Editing a minibinder against primosomal replication protein N

The target was primosomal replication protein N from Betaproteobacteria, and the starting design was an 85-residue minibinder with four helices. All structures and binding effects described here were predicted by computation, and none was measured in a laboratory.

Target sequence: MQNRLVLTVTVDREDALRYTPAGLPVVEMWLKHQSRQSAGGFERDVACDIQAVWVGEEAKKHAGKLAGRVMNVTGFLSQRSLRNPRLVLNIEYVEFVKG

Starting design: GEEEEYERLLDGAYADMALDLALGLAEGREEEFREYMRRFEKVPRDPEVQRELERRQREQAAEAGSREEYRRAYMEFVAELAARQ

A model of the two together, with the target as the first chain:
């Protein structure tokens, strides 16, 4: 089953680095996307905000340094937890956009 | 207020446990993780205790030589705070 989301985003807000009970580093952030897309024969401006989590040692290396950065992100969507059905982008791969 | 802040912290704890479960990091330790959440729910809602929990998490992450050392120390600390009720 496919579950893949690819976006160019700007990091709007980054929460403080935290760790799960198993000791996994977690960087949680809010991402903004804006673009112009073509669908159904029409062009339209689109914008969205999405909550994202990036886990592991690579995420830890960038913690505290992400706000304001522009990134190409790849990942998959899930609920935040069984108790909170809010969608979250689970980041698997980040490519920083060079300035 | 304090109640909304506590609910936000609890939501984050459930989300973090969900990450561990989804990644198989709780395999063979599911009862340990359930006990962690039971104890976390009992940690006093006092903002000072919540700040102490966050501080200790960061300190343990910086000091631990392994994920196992981190987990053991942090779970013991959560249990200590939960017992203060």
């Amino acid at each position: 089953m496919q579950n893949r989301l690819v976006l160019t985003v700007t990091v709007d807000r980054e929460d403080a680095l935290r760790y799960t009970p198993a000791g996994l580093p977690v960087v949680e952030m809010w991402l903004k996307h804006q673009s112009r897309q073509s669908a159904g024969g029409f062009e339209r401006d689109v914008a969205c905000d999405i909550q994202a989590v990036w886990v592991g040692e690579e995420a830890k290396k960038h913690a505290g340094k992400l706000a304001g950065r522009v990134m190409n992100v790849t990942g998959f969507l899930s609920q935040r937890s069984l108790r909170n059905p809010r969608l979250v982008l689970n980041i698997e791969y980040v490519e920083f956009v060079k300035g | 207020g304090e109640e909304e802040e506590y609910e936000r912290l609890l939501d984050g704890a459930y989300a973090d446990m969900a990450l561990d479960l989804a990644l198989g990091l709780a395999e063979g330790r599911e009862e340990e993780f359930r006990e962690y959440m039971r104890r976390f729910e009992k940690v006093p809602r006092d903002p000072e205790v919540q700040r102490e929990l966050e501080r200790r998490q960061r300190e343990q992450a910086a000091e631990a030589g392994s994920r196992e050392e981190y987990r053991r120390a942090y779970m013991e600390f959560v249990a200590e705070l939960a017992a203060r009720q």

The binder's first helix lay across two parts of the target. Its Asp11, Tyr14, Ala15 and Ala18 met the target loop from Arg80 to Asn84. Further along, its Asp16 formed a salt bridge with target Arg18, Leu19 rested on target Thr20, Val26 and Val55, and Asp20 hydrogen-bonded to target Thr20 and the backbone of Ala22. The other helices gathered around the target's strand and turn from Tyr19 to Gly23. Each candidate was made from, and compared with, the best design so far, called the reference.

The first candidate had proline in place of Asp11. Were the binder to take on this edit, the predicted result would be a large loss of binding. Asp11 had formed a salt bridge with target Arg80 and a hydrogen bond to target Asn84, whereas the proline variant could not be placed reliably on the target. Proline removes the charge and interrupts a helix's backbone hydrogen bonds, and either effect could have been responsible.

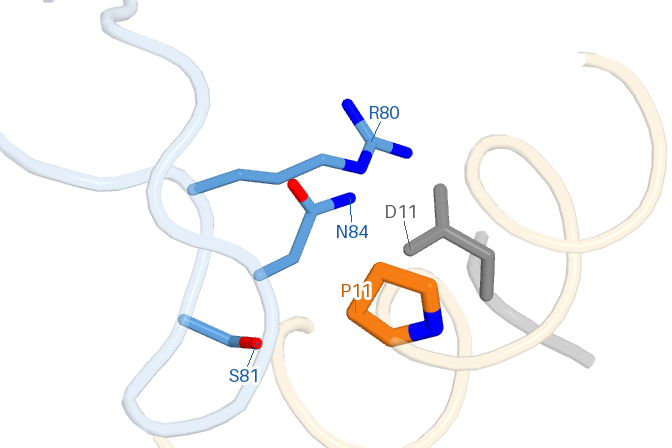
Proline in place of binder Asp11 near target Arg80, Ser81 and Asn84, with the old side chain gray, the new one orange and target residues blue. Here and below, any dashes link polar atoms that lie close in one sampled model; the description keeps to bonds found in a majority of the models.

With methionine in place of Tyr74, the binder was expected to grip the target more tightly than the reference did. Neither side chain at this fourth-helix position made lasting contact with the target. Elsewhere, binder Arg67 came to rest on target Leu24, while binder Arg71 eased away from target Pro21. The helix may have settled differently, but the contacts did not explain the gain. This candidate became the reference.

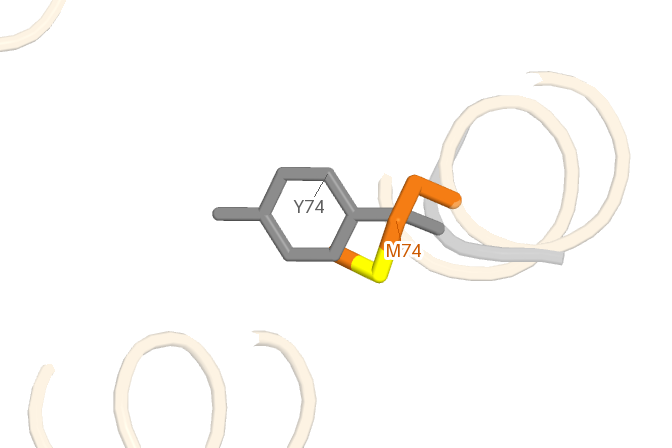
Methionine in place of binder Tyr74, with no target residue near enough to be drawn.

Applied together, leucine in place of Tyr14 and glutamate in place of Asp20 strongly disfavored binding in the prediction. Tyr14 had lain against target Arg83, and Asp20 had hydrogen-bonded to the target's turn at Thr20 and Ala22. No dependable bound arrangement emerged. One edit removed an aromatic ring and the other lengthened an acidic side chain, and this candidate alone could not separate their effects.

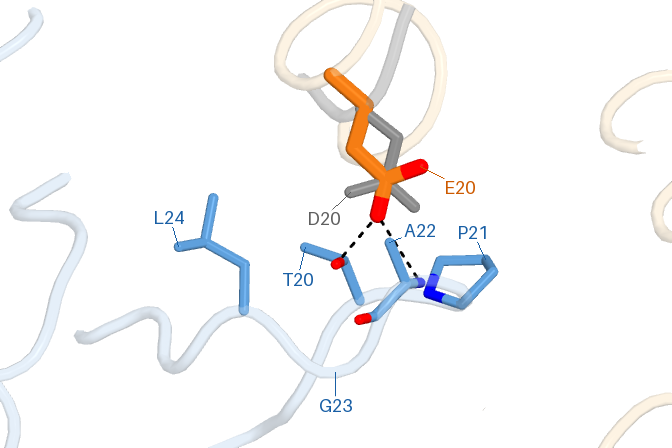
Glutamate in place of binder Asp20, beside target residues Thr20 to Leu24.

On the next prediction, tyrosine in place of Gln57 would make binding much weaker. In the reference, this third-helix glutamine only grazed target Tyr19, and with tyrosine there the complex had no well-defined pose. So light a contact hardly accounted for the loss, though a rigid ring may not have fitted where a slender amide had. The reference was kept.

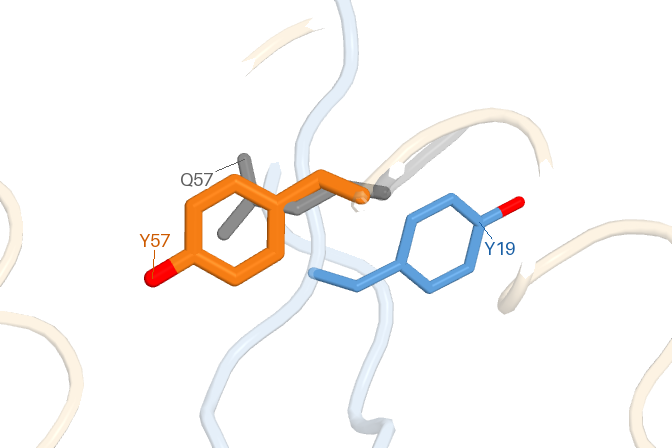
Tyrosine in place of binder Gln57, beside target Tyr19.

The variant with proline in place of Arg71 was predicted to bind less strongly. The arginine had only brushed target Pro21, while the proline packed against target Pro21 and Gly23, and binder Ala64 reached target Tyr19. However, binder Arg67 left target Leu24 and binder Tyr70 left target Gly23. Proline may have distorted the fourth helix, gaining local contact at its neighbors' expense.

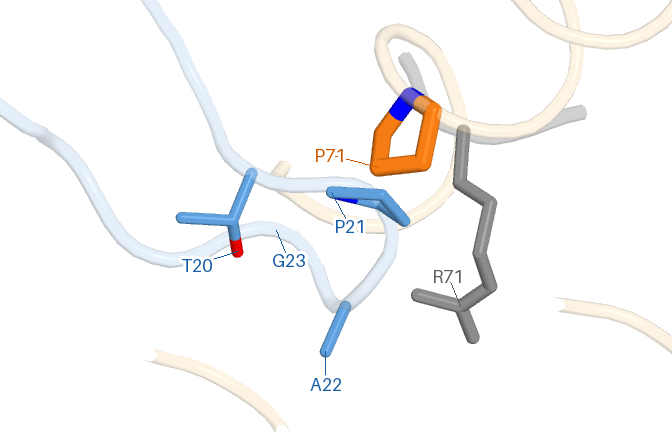
Proline in place of binder Arg71 near target Thr20 to Gly23, with the old binder laid onto the new pose.

Were threonine put in place of Arg67, the computed result would be a loss of binding. The long arginine had reached target Leu24, but threonine met target Ala22 instead. Binder Tyr70 also shifted from target Tyr19 to Ala22. A short, branched side chain seemed unable to cover the same part of the turn, and the edit was dropped.

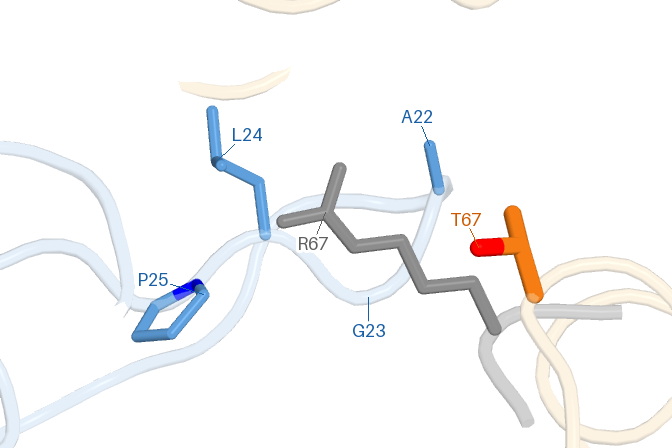
Threonine in place of binder Arg67, beside target Ala22, Gly23, Leu24 and Pro25.

With isoleucine in place of Ala61, the binder was predicted to hold the target far more loosely than the reference did. The alanine had sat directly against target Tyr19, and the isoleucine variant found no convincing position on the target. The likely reading was that the third helix approached this tyrosine too closely to admit a bulkier, branched group.

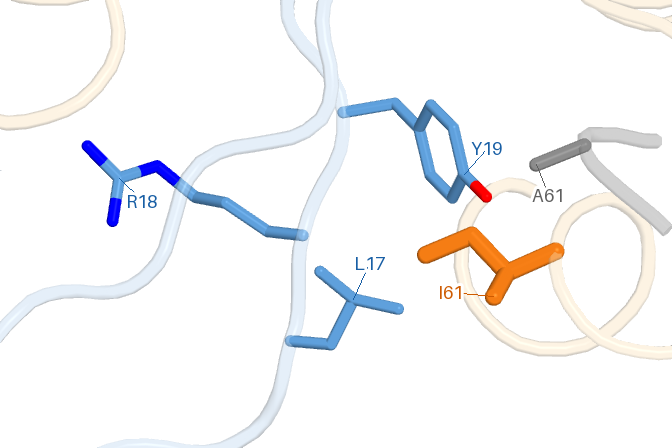
Isoleucine in place of binder Ala61, beside target Leu17, Arg18 and Tyr19.

Methionine in place of Phe33, combined with tryptophan in place of Arg67, heavily disfavored modelled binding. Phe33 in the second helix had covered target Pro21 and Ala22, and Arg67 had lain on target Leu24. The new complex was too uncertain for its contacts to be read. Losing the flat ring or crowding the turn with tryptophan might each have done harm, and neither could be singled out.

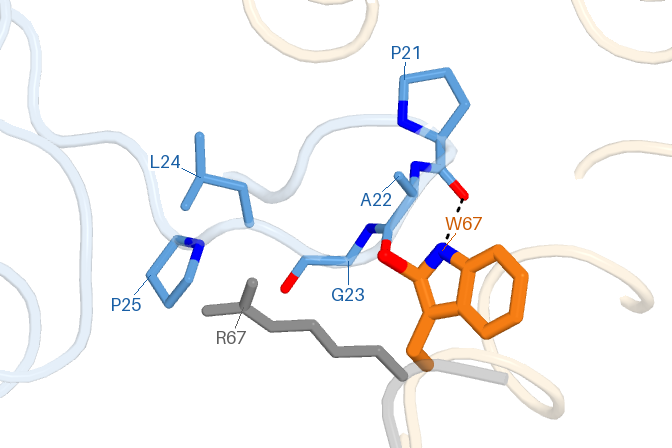
Tryptophan in place of binder Arg67, beside target residues Pro21 to Pro25.

By itself, leucine in place of Tyr14 was predicted to make binding weaker. Tyrosine had packed against target Arg83, whereas leucine only skimmed target Ser81 and Arg83. An aromatic face suits arginine's flat, charged end, which may be why leucine was a poor substitute. The loss was smaller than when this edit came with glutamate at binder position 20, suggesting that the glutamate had added to the damage.

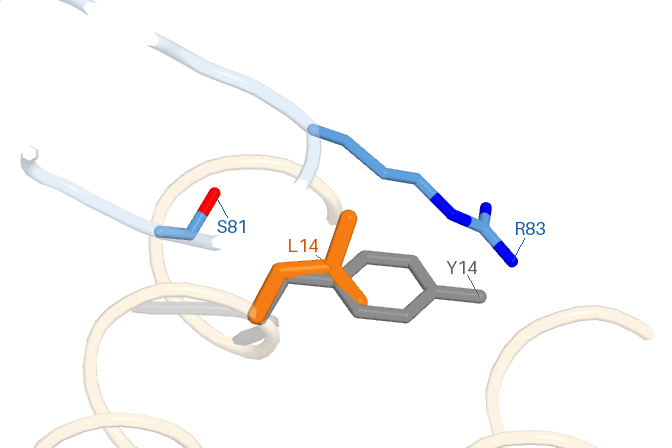
Leucine in place of binder Tyr14, beside target Ser81 and Arg83.

The candidate with glutamate in place of Asp11 and isoleucine in place of Leu25 was expected to bind about as strongly as the reference. Glutamate gave up the salt bridge to target Arg80 and the hydrogen bond to Asn84, instead packing on Arg80 and hydrogen-bonding to Ser81. Isoleucine lost the leucine's hold on target Ala22 and Leu24. Binder Ala15, Asp16 and Ala18 also shed contacts, but binder Leu23 reached target Leu24, and binder Tyr36 and Phe40 made new contacts with target Pro21. The gains and losses apparently balanced, and the reference stayed.

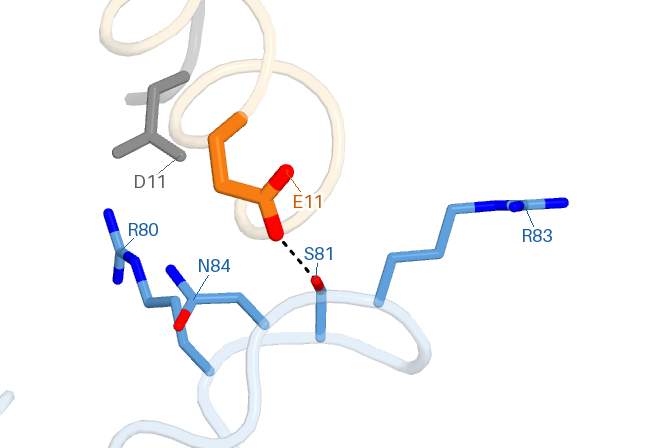
Glutamate in place of binder Asp11, beside target Arg80, Ser81, Arg83 and Asn84.

Were the binder given valine in place of Asp20, a large loss of binding would be expected. Valine has no side-chain atoms that could keep the aspartate's hydrogen bonds to target Thr20 and the Ala22 backbone, and no trustworthy pose was found. Taken with the glutamate candidate, this suggested that the turn needed a polar group at a particular reach.

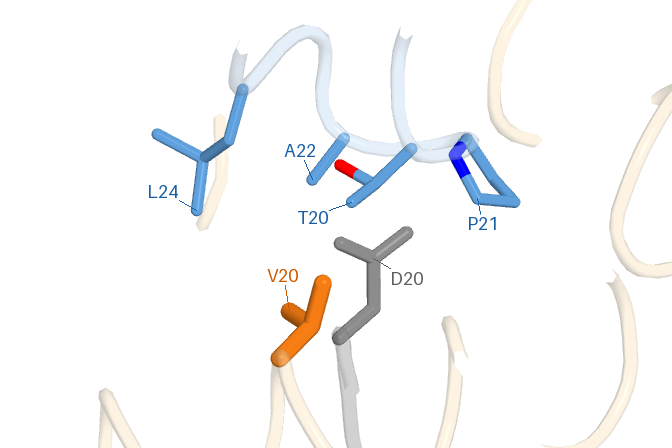
Valine in place of binder Asp20, beside target Thr20, Pro21, Ala22 and Leu24.

Once arginine was in place of Gly12 and glycine in place of Met75, the modelled binder gripped more tightly than the reference. Gly12 had scarcely reached target Arg18 and Arg80. The new arginine packed against Arg18, although this brought two positive charges close together. Binder position 75 had no lasting target contact before or after, and binder Arg67 slipped off target Leu24. Added packing or a steadier first helix might have outweighed the repulsion, but neither edit could be credited alone. Both were carried into the new reference.

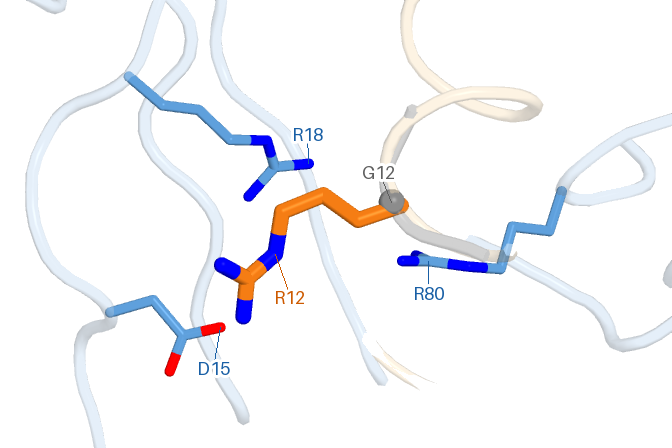
Arginine in place of binder Gly12, beside target Asp15, Arg18 and Arg80.

Applied to that reference, tryptophan in place of Asp20 sharply disfavored predicted binding. The aspartate's bonds to target Thr20 and Ala22 gave way to a complex with no settled arrangement. A large ring presumably could neither fit against the turn nor accept those hydrogen bonds.

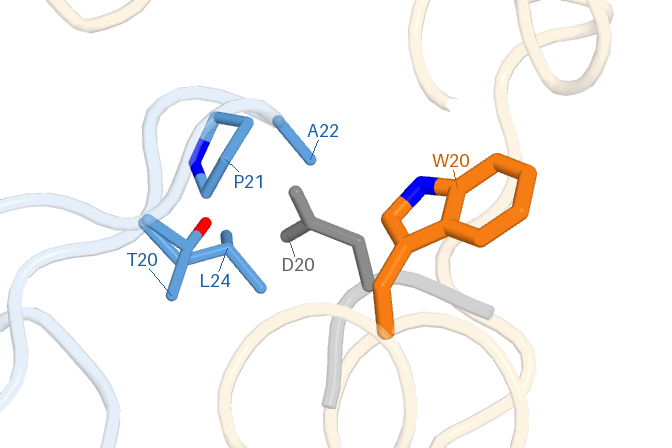
Tryptophan in place of binder Asp20, beside target Thr20, Pro21, Ala22 and Leu24.

Methionine in place of Asp20 was computed to make binding much weaker. This time there was a pose to read: methionine packed on target Thr20, Ala22 and Leu24, but both hydrogen bonds were gone. Binder Asp16 also stopped packing on target Arg18, and binder Leu19 left target Thr20 and Val26. Nonpolar contact apparently could not replace a short acid that held the first helix in register.

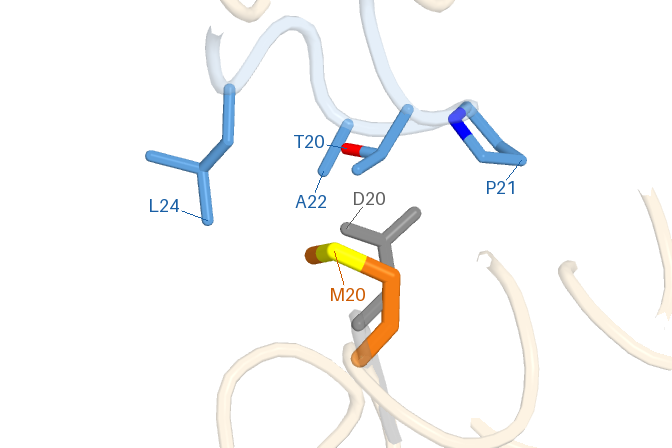
Methionine in place of binder Asp20, beside target Thr20, Pro21, Ala22 and Leu24.

The variant with methionine in place of Arg67 was predicted to bind more strongly. Arginine had by now been touching only target Gly23, while methionine covered both Gly23 and Leu24. Binder Leu23 joined it on target Leu24, binder Tyr36 hydrogen-bonded to the backbone of target Pro21, and binder Phe40 packed on that proline. Binder Asp16, Ala18 and Leu19 gave up some packing. A long, flexible, uncharged side chain seemed to suit this nonpolar patch, in keeping with the poorer showing of threonine and of the tryptophan-containing pair. This candidate became the reference.

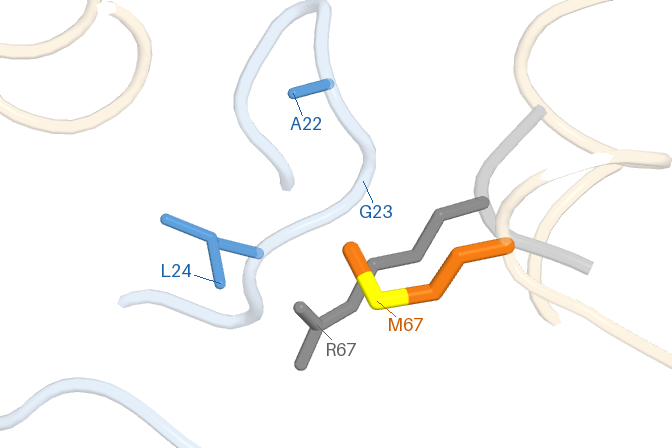
Methionine in place of binder Arg67, beside target Ala22, Gly23 and Leu24.

Were methionine put in place of Phe40, the predicted result would be a severe loss of binding. Phenylalanine had packed on target Pro21, but methionine kept no regular contact with the target. Binder Gln57 also lost its hydrogen bonds to the backbone of target Tyr19 and Thr20, and binder Arg58 left Tyr19. Aromatic rings pack well against proline, and this one may also have helped position the third helix. The edit was not kept.

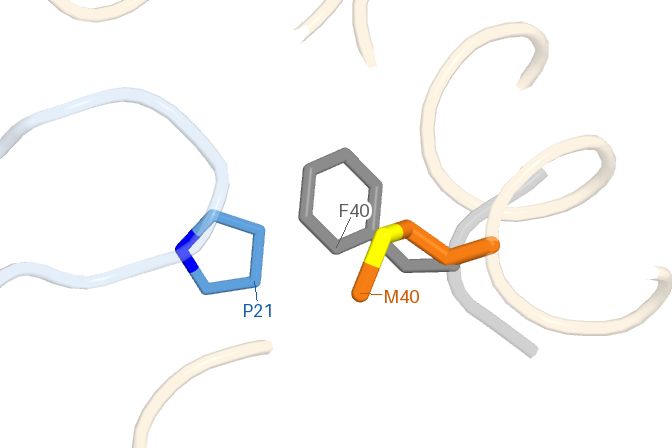
Methionine in place of binder Phe40, beside target Pro21.

With lysine in place of both Asp11 and Tyr14, the binder was expected to grip far more loosely than the reference. Neither lysine held on to the target, so the links to target Arg80, Arg83 and Asn84 disappeared. Binder Ala15 left target Arg80 and binder Gln57 lost its bond to target Thr20, although binder Asp20 gained packing there. Repulsion from the loop's arginines was a plausible cause, but each lysine's share was unknown.

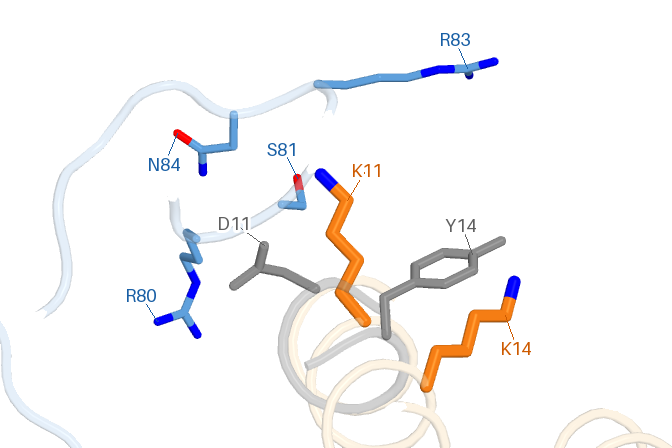
Lysines in place of binder Asp11 and Tyr14, beside target Arg80, Ser81, Arg83 and Asn84.

The best design overall carried arginine in place of Gly12, methionine in place of Arg67 and Tyr74, and glycine in place of Met75. It was predicted to bind far better than the starting design, and its interface was modelled with confidence.

Final design: GEEEEYERLLDRAYADMALDLALGLAEGREEEFREYMRRFEKVPRDPEVQRELERRQREQAAEAGSMEEYRRAMGEFVAELAARQ

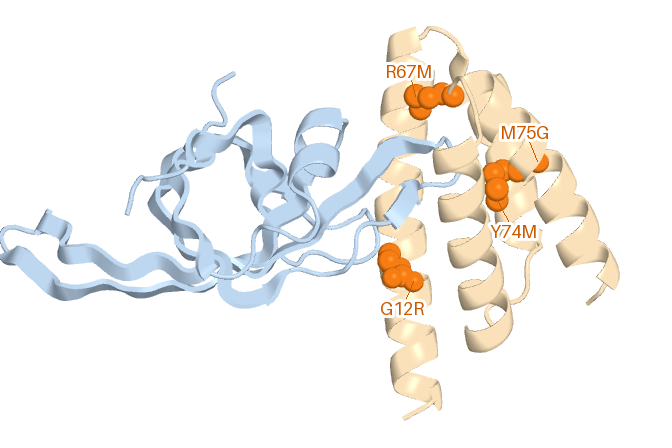
The whole final complex, with the target pale blue, the binder pale orange and the side chains that differ from the start as orange spheres.

The predictions favored a binder that enclosed the target's turn from Thr20 to Leu24. That meant a short acid at binder position 20 to hydrogen-bond with target Thr20 and Ala22, an aromatic ring at 40 against target Pro21, supported by Tyr36 and Phe33, and a flexible nonpolar side chain at 67 over target Gly23 and Leu24. Beside target Tyr19, they favored a slender polar residue at 57 and a small one at 61. At the target's Arg80 to Asn84 loop, they favored an acid at 11 and an aromatic ring at 14. Methionine at 74, and arginine at 12 paired with glycine at 75, were also preferred, for less clear reasons. The predictions went against every replacement tried for Asp20, added bulk beside target Tyr19, proline at helical positions 11 and 71, and a pair of lysines facing the arginine-bearing loop.